# A nanobody interface with a Bacteroidales O-methyltransferase

The target was an O-methyltransferase from Bacteroidales: MARPHRVLELGTFSGYSALCLAEGLASEADEVHTVEIDDEAEPFIRGWFDRSPLGKRIRLHIGDAFDVVPQISTEPWDMVYIDANKRHYVGYLDMILPLMSPGGYIIADNTLWSGKVADDEALRHDPQARGVAEFNERVARDPRLETVILPLRDGLSLIRVVPA

The starting nanobody, numbered sequentially along its chain, was: QVQLQESGGGLVQAGGSLRLSCAASGSTISRSELGWYRQAPGKQRELVAAIYLYISNDYANSVKGRFTISRDNAANTVYLQMNSLKPEDTAVYYCNVERVLGSRGEISYWGQGTQVTVSS

Predicted starting complex, target first:
Amino acid sequence: MARPHRVLELGTFSGYSALCLAEGLASEADEVHTVEIDDEAEPFIRGWFDRSPLGKRIRLHIGDAFDVVPQISTEPWDMVYIDANKRHYVGYLDMILPLMSPGGYIIADNTLWSGKVADDEALRHDPQARGVAEFNERVARDPRLETVILPLRDGLSLIRVVPA
Amino acid sequence: QVQLQESGGGLVQAGGSLRLSCAASGSTISRSELGWYRQAPGKQRELVAAIYLYISNDYANSVKGRFTISRDNAANTVYLQMNSLKPEDTAVYYCNVERVLGSRGEISYWGQGTQVTVSS
């Protein structure tokens, strides 16, 4: 897999994954764009990035991904990392697919969700599990996507957007 | 901060209908997870209906086919249409908004409640 030039992350959380993504960039001129809805976390996240040499390659956007992503998608994305509201995973997929470079990758975290995605009883009682389960089914059926789920922590889906 | 105000409760005969409204202020609810809960005297608060953006709505088994949750994003309001009401539906009904925050998990906001009383 070639190193990406344009990387988008949905859900910054602590900022650790954004730094990891920045380490994988193709060149020093490239940037990771990371989106976080929790504005109270912003000073901590920016402080963390300011203390790292890789932080200069990270653009933090505070806001709802459904508002922010259309505004910053001026060129196609080579890689999109999804780790935000699990109930919205299908919505994130619908938004980012037309914005992807051909042959680009989508990485979705927590896609096994402690095994709940395969448990009908758990699905009835956990809307986050239902969101991930619907995402997994949707991705598995789309002929434009090639997918493998890695059994790392709580599931990591590696999804390749097949060139036309 | 989200503030929630329920309305539309009251006294109604069995078989009747009511429409509850929950007006939100302080923030838009257009992308929020929304719900109606109820609490009868001496019972715990229970989920009645929940509305989501990208997954199917959820209903308590006791209200399926009779109650419908909906939202009006322009009015910043969530509704509960209650048809074929039964005395067992008598409770205080509460509106709920959940906001998912990354590292801090979820925050729930609750309304003050509106009384629904169904007479036989």

Every structure and binding effect described here was predicted by computation, and none was measured.

## The three CDRs and target Arg87

The first step made Tyr52Leu in CDR2 and Gly102Trp in CDR3, a variant predicted to bind far less avidly than the starting design, which remained the reference. Binder Tyr52 had rested against target Arg87 and Pro127, while Gly102 had only grazed target Phe13 and Glu36. The variant could not be placed reliably, so lost aromatic packing and crowding by tryptophan both remained possible causes.

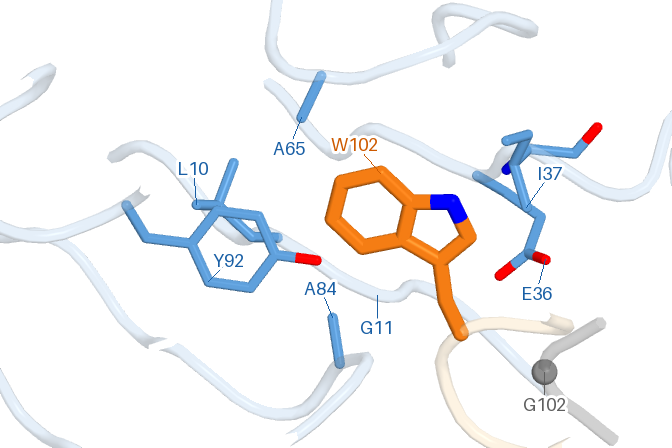
Gly102Trp near target Glu36, Ile37 and Tyr92, with the old residue gray, the new one orange and target residues blue. In every panel, a dashed line is a polar contact in that particular model; some don't hold up in repeat predictions, and the text doesn't count them.

Next came Tyr54Gly with Ser56Gln in CDR2, modelled as a much looser binder than the reference. Binder Tyr54 had lain against target Phe66, His88 and Gly91, and Ser56 had hydrogen-bonded to target Arg130. No dependable complex emerged. Losing the ring was a plausible cost, though its effect could not be separated from the glutamine's.

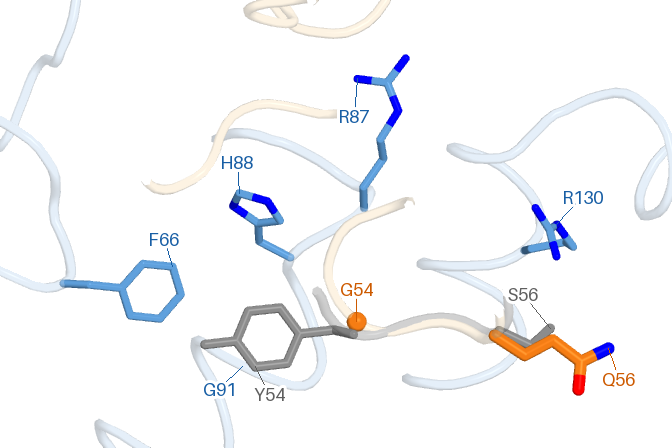
Tyr54Gly and Ser56Gln laid onto the earlier pose, with target Phe66, His88, Gly91 and Arg130.

Glu33Tyr, in CDR1, greatly weakened predicted affinity. The glutamate had hydrogen-bonded to target Asn85 and His88 and leaned on target Arg87. The variant had no trustworthy placement, but the outcome suggested that a bulky neutral ring was a poor substitute for an acid here.

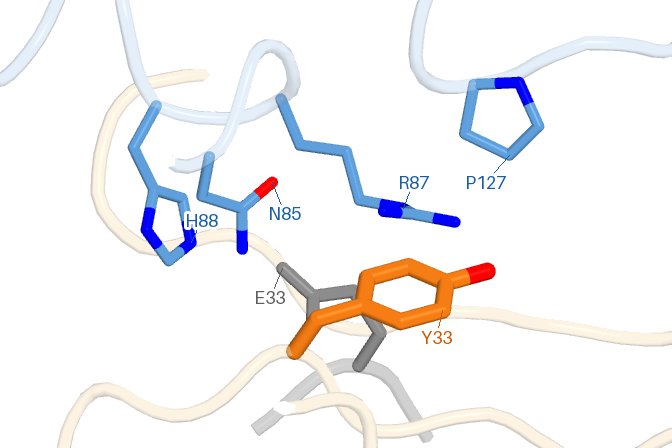
Glu33Tyr with target Asn85, Arg87 and His88.

The variant with Glu33Asp and Ser56Arg was expected to bind more avidly, and it became the reference. The shorter acid traded its hydrogen bonds to target Asn85 and His88 for a salt bridge with target Arg87. Binder Arg56 kept a backbone hydrogen bond to target Arg130 and formed salt bridges with target Glu134 and Glu137.

These charge pairs apparently outweighed both the approach of binder Arg56 to the like-charged target Arg130 and the loss of a bridge from binder Arg104 to target Glu40. Neither mutation could be credited alone.

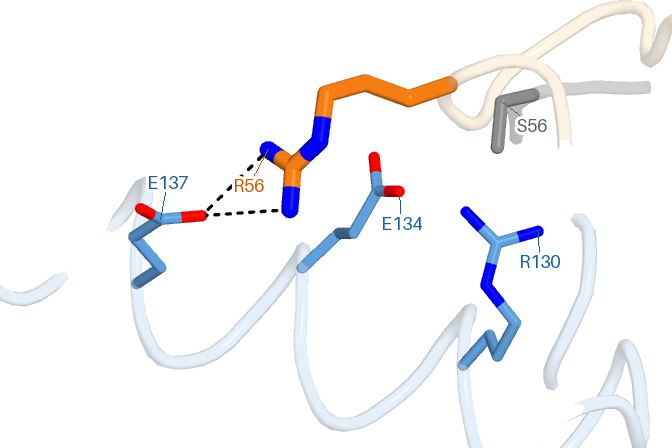
Ser56Arg with target Arg130, Glu134 and Glu137.

## The target surface around Asn85

The following step tested Gly102Asp in CDR3, giving a tighter predicted binder that was carried forward. Glycine had merely brushed target Ile37 and Asn85. Aspartate settled against Ile37, made a main-chain hydrogen bond with Asn85 and hydrogen-bonded to target Tyr92, while binder Leu101 also reached Ile37. A small polar side chain may have helped seat this version of the loop.

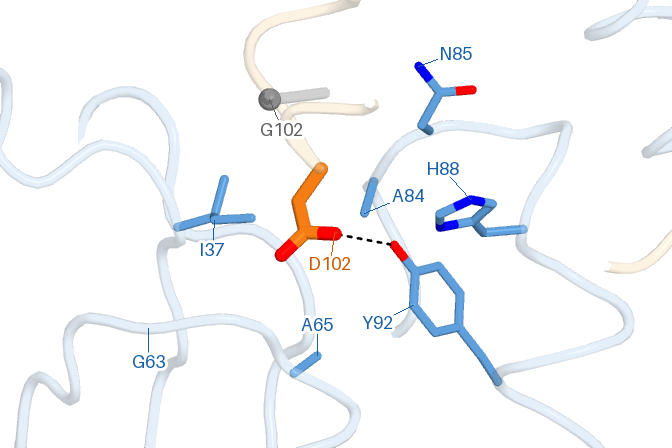
Gly102Asp with target Ile37, Asn85 and Tyr92.

Asp33Leu in CDR1 with Gly105Ile in CDR3 sharply lowered computed affinity. Leucine could not reproduce the salt bridge to target Arg87, and isoleucine may have disturbed the backbone hydrogen bond from binder Gly105 to target Asn85. Without a reliable model of the complex, neither explanation could be checked.

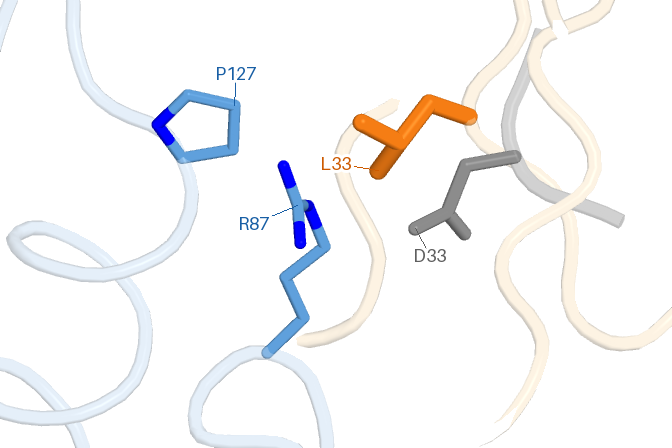
Asp33Leu with target Arg87 and Pro127.

## The target helices bearing Arg87 and Arg130

The Ile55Glu variant was predicted to bind far less avidly than the reference. This CDR2 isoleucine had nestled against target Pro127, Arg130, Gly131 and Glu134. The variant's placement was uncertain, but glutamate probably sacrificed hydrophobic packing and brought a negative charge near target Glu134.

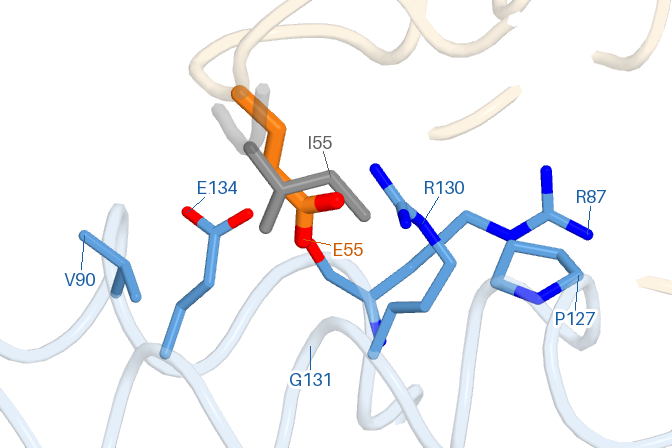
Ile55Glu laid onto the earlier pose, with target Pro127, Arg130, Gly131 and Glu134.

Asn57Glu in CDR2 was then evaluated with Glu98Ile in CDR3, and the result was a much looser binder in the prediction. Binder Asn57 had made a backbone hydrogen bond to target Arg130, and Glu98 a salt bridge with target Arg87. No convincing arrangement was found. Isoleucine could not keep that bridge, although either mutation might have contributed.

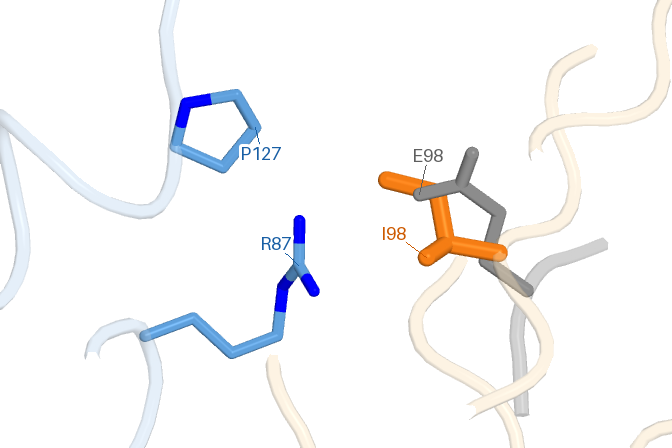
Glu98Ile with target Arg87 and Pro127.

Tyr54Phe with Ile55Tyr severely reduced predicted affinity. The first removed a hydroxyl from the ring beside target Phe66, His88 and Gly91. The second put a larger, partly polar ring where isoleucine had fitted against the target's Arg130 helix. The new contacts were too uncertain to show which mattered.

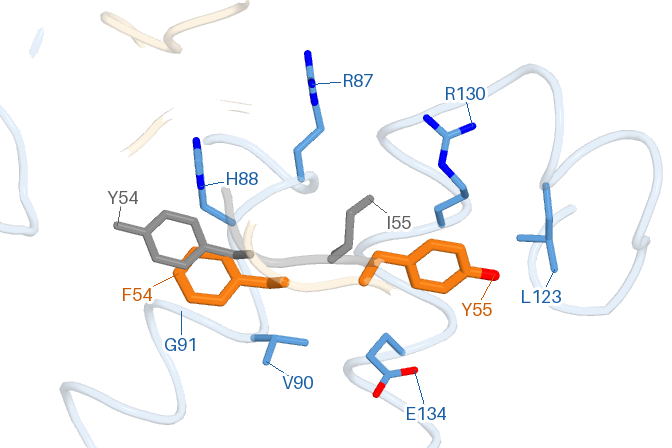
Tyr54Phe and Ile55Tyr with target His88, Gly91, Arg130 and Glu134.

The variant combining Asp33Gly in CDR1 and Ser103Gly in CDR3 was expected to bind much less avidly. Binder Asp33 had paired with target Arg87, whereas Ser103 had only skimmed target residues including Phe13, Asp83 and Ala84. No binding mode was well supported. The missing acid and added loop flexibility were both possible reasons.

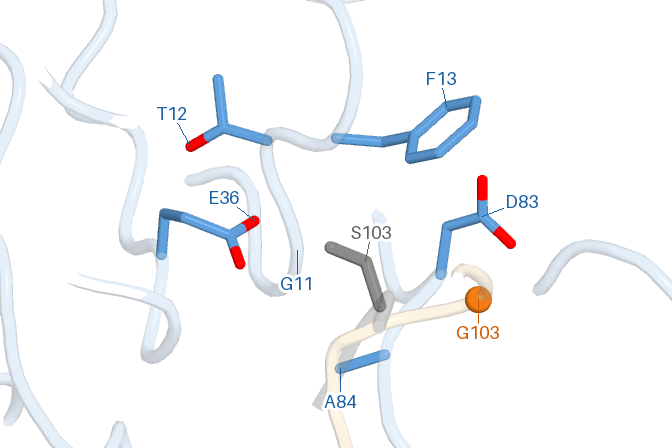
Ser103Gly with target Phe13, Asp83 and Ala84.

The next step paired Ile55Phe with Asp58Asn in CDR2, producing a looser modelled binder than the reference. Phenylalanine kept the isoleucine's partners and also touched target Arg87. Binder residue 58 stayed against target Arg130 but exchanged its hydrogen bond to target His125 for bonds to Arg130 and the backbone of target Arg124.

Elsewhere, binder Leu47 left target His125, and binder Arg56 lost its backbone hydrogen bond to target Arg130. The new contacts may therefore have come at the expense of the surrounding fit.

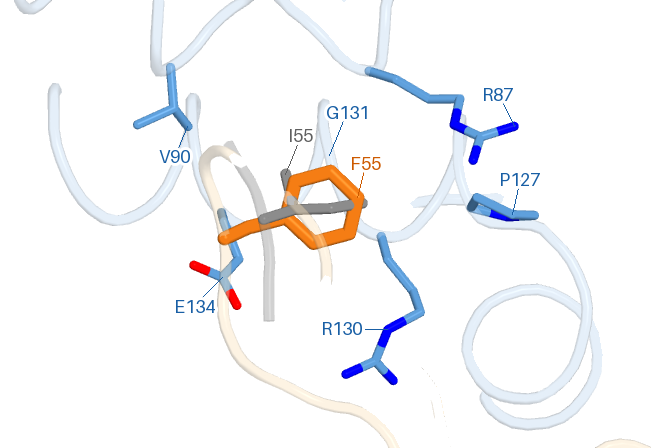
Ile55Phe with target Arg87, Pro127, Arg130 and Glu134.

## Side chains along CDR3

Glu98Asp with Asp102Arg greatly weakened computed affinity. Shortened to aspartate, binder residue 98 lost its salt bridge and scarcely reached target Arg87. Binder Arg102 gave up the contacts with target Ile37, Asn85 and Tyr92, instead lying against target Phe13 and forming a salt bridge with target Asp83. The nanobody shifted on the target and lost some CDR2 contacts, so the new charge pair apparently could not offset the wider disruption.

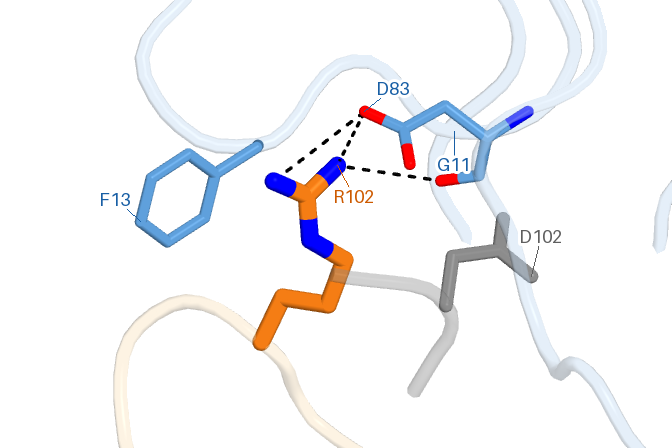
Asp102Arg with target Gly11, Phe13 and Asp83, the old binder laid onto the new pose.

The variant with Leu101Ile and Glu106Val was predicted to bind more avidly, and it became the reference. Binder Ile101 touched target Ile37 more lightly than leucine had. Binder Val106 still lay against target Arg87, but lacked the glutamate's salt bridge to it and hydrogen bond to target Asn85.

Nearby, binder Ser103 gained packing against target Ala84. Binder Asp102 gained a backbone hydrogen bond to target Asn85, but left target Ile37 and approached the like-charged target Asp38. These mixed changes did not clearly explain the gain.

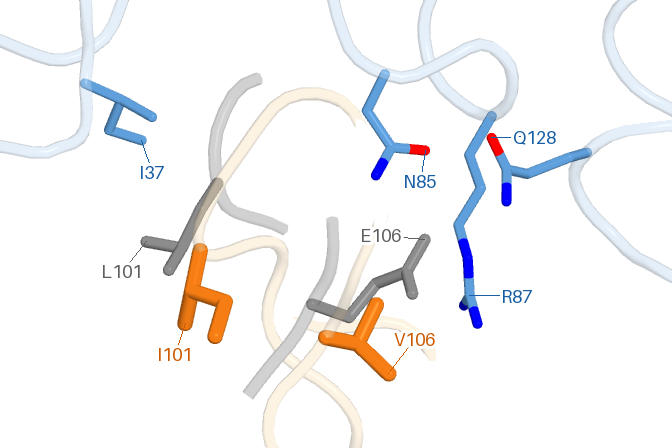
Leu101Ile and Glu106Val with target Ile37, Asn85, Arg87 and Gln128.

## Backbone contacts with target Arg130 and Asn85

Asn57Pro in CDR2 gave a binder modelled as about as tight as the reference, and it was not retained. Proline preserved the backbone hydrogen bond to target Arg130, suggesting that the asparagine side chain had contributed little.

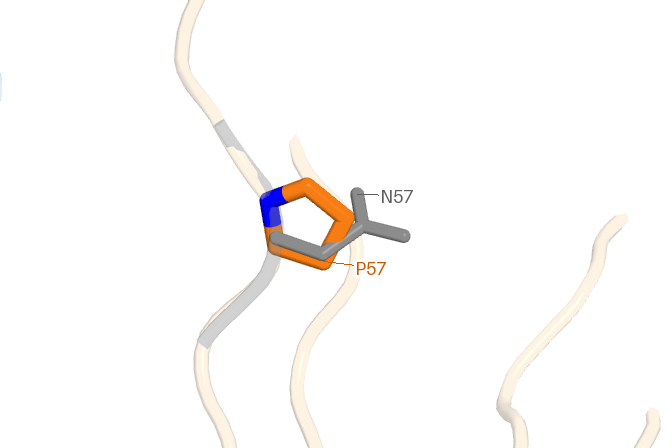
Asn57Pro, with no target residue near enough to be drawn.

Ser32Met in CDR1 with Asp102Gly in CDR3 left predicted affinity essentially unchanged, and the reference stood. Binder residue 32 made no consistent target contact in either form. Gly102 kept the backbone hydrogen bond to target Asn85 and removed the charge near target Asp38. That relief may have balanced contacts lost by binder Arg104, Gly105 and Val106.

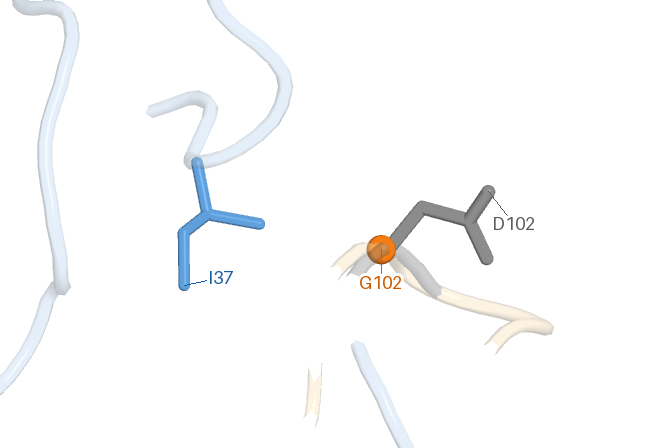
Asp102Gly with target Ile37.

## The whole interface

The best design carried Glu33Asp, Ser56Arg, Leu101Ile, Gly102Asp and Glu106Val. Its complex was confidently modelled, and it was predicted to bind far better than the starting nanobody.

Its sequence was: QVQLQESGGGLVQAGGSLRLSCAASGSTISRSDLGWYRQAPGKQRELVAAIYLYIRNDYANSVKGRFTISRDNAANTVYLQMNSLKPEDTAVYYCNVERVIDSRGVISYWGQGTQVTVSS

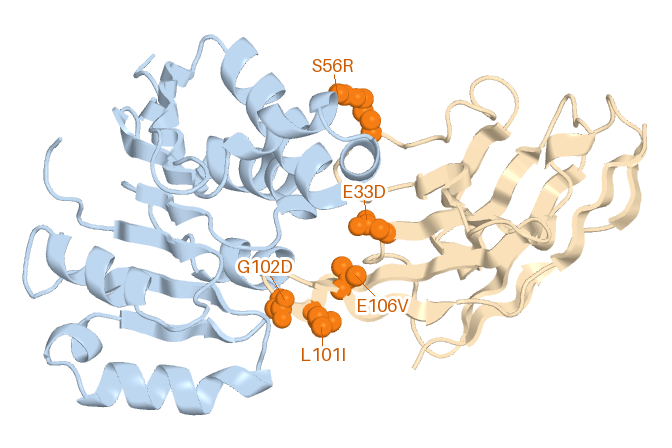
The final complex, with the target pale blue, the binder pale orange and side chains that differ from the start as orange spheres.

The predictions favored complementary charges on the target helices. Binder Asp33 and Glu98 paired with target Arg87, binder Arg56 with target Glu134 and Glu137, and binder Asp58 with target Arg130. Binder Arg31, never varied, bridged target Asp64 and Asp67. For packing, the favored design kept binder Tyr52 against target Pro127, Tyr54 against target Phe66 and His88, and the compact, hydrophobic Ile55 along the target's Arg130 helix.

Requirements were looser elsewhere in the binder: position 57 accepted proline, 106 accepted valine, and 102 suited a small residue, with aspartate's early advantage over glycine no longer evident in the later background.

The predictions argued most directly against tyrosine at binder position 33 and glutamate at 55. On the weaker evidence of paired mutations, they also favored avoiding other neutral residues at 33, a shortened or missing acid at 98, replacement of Tyr52 or Tyr54, and aromatic or otherwise bulky side chains at 55 and 102.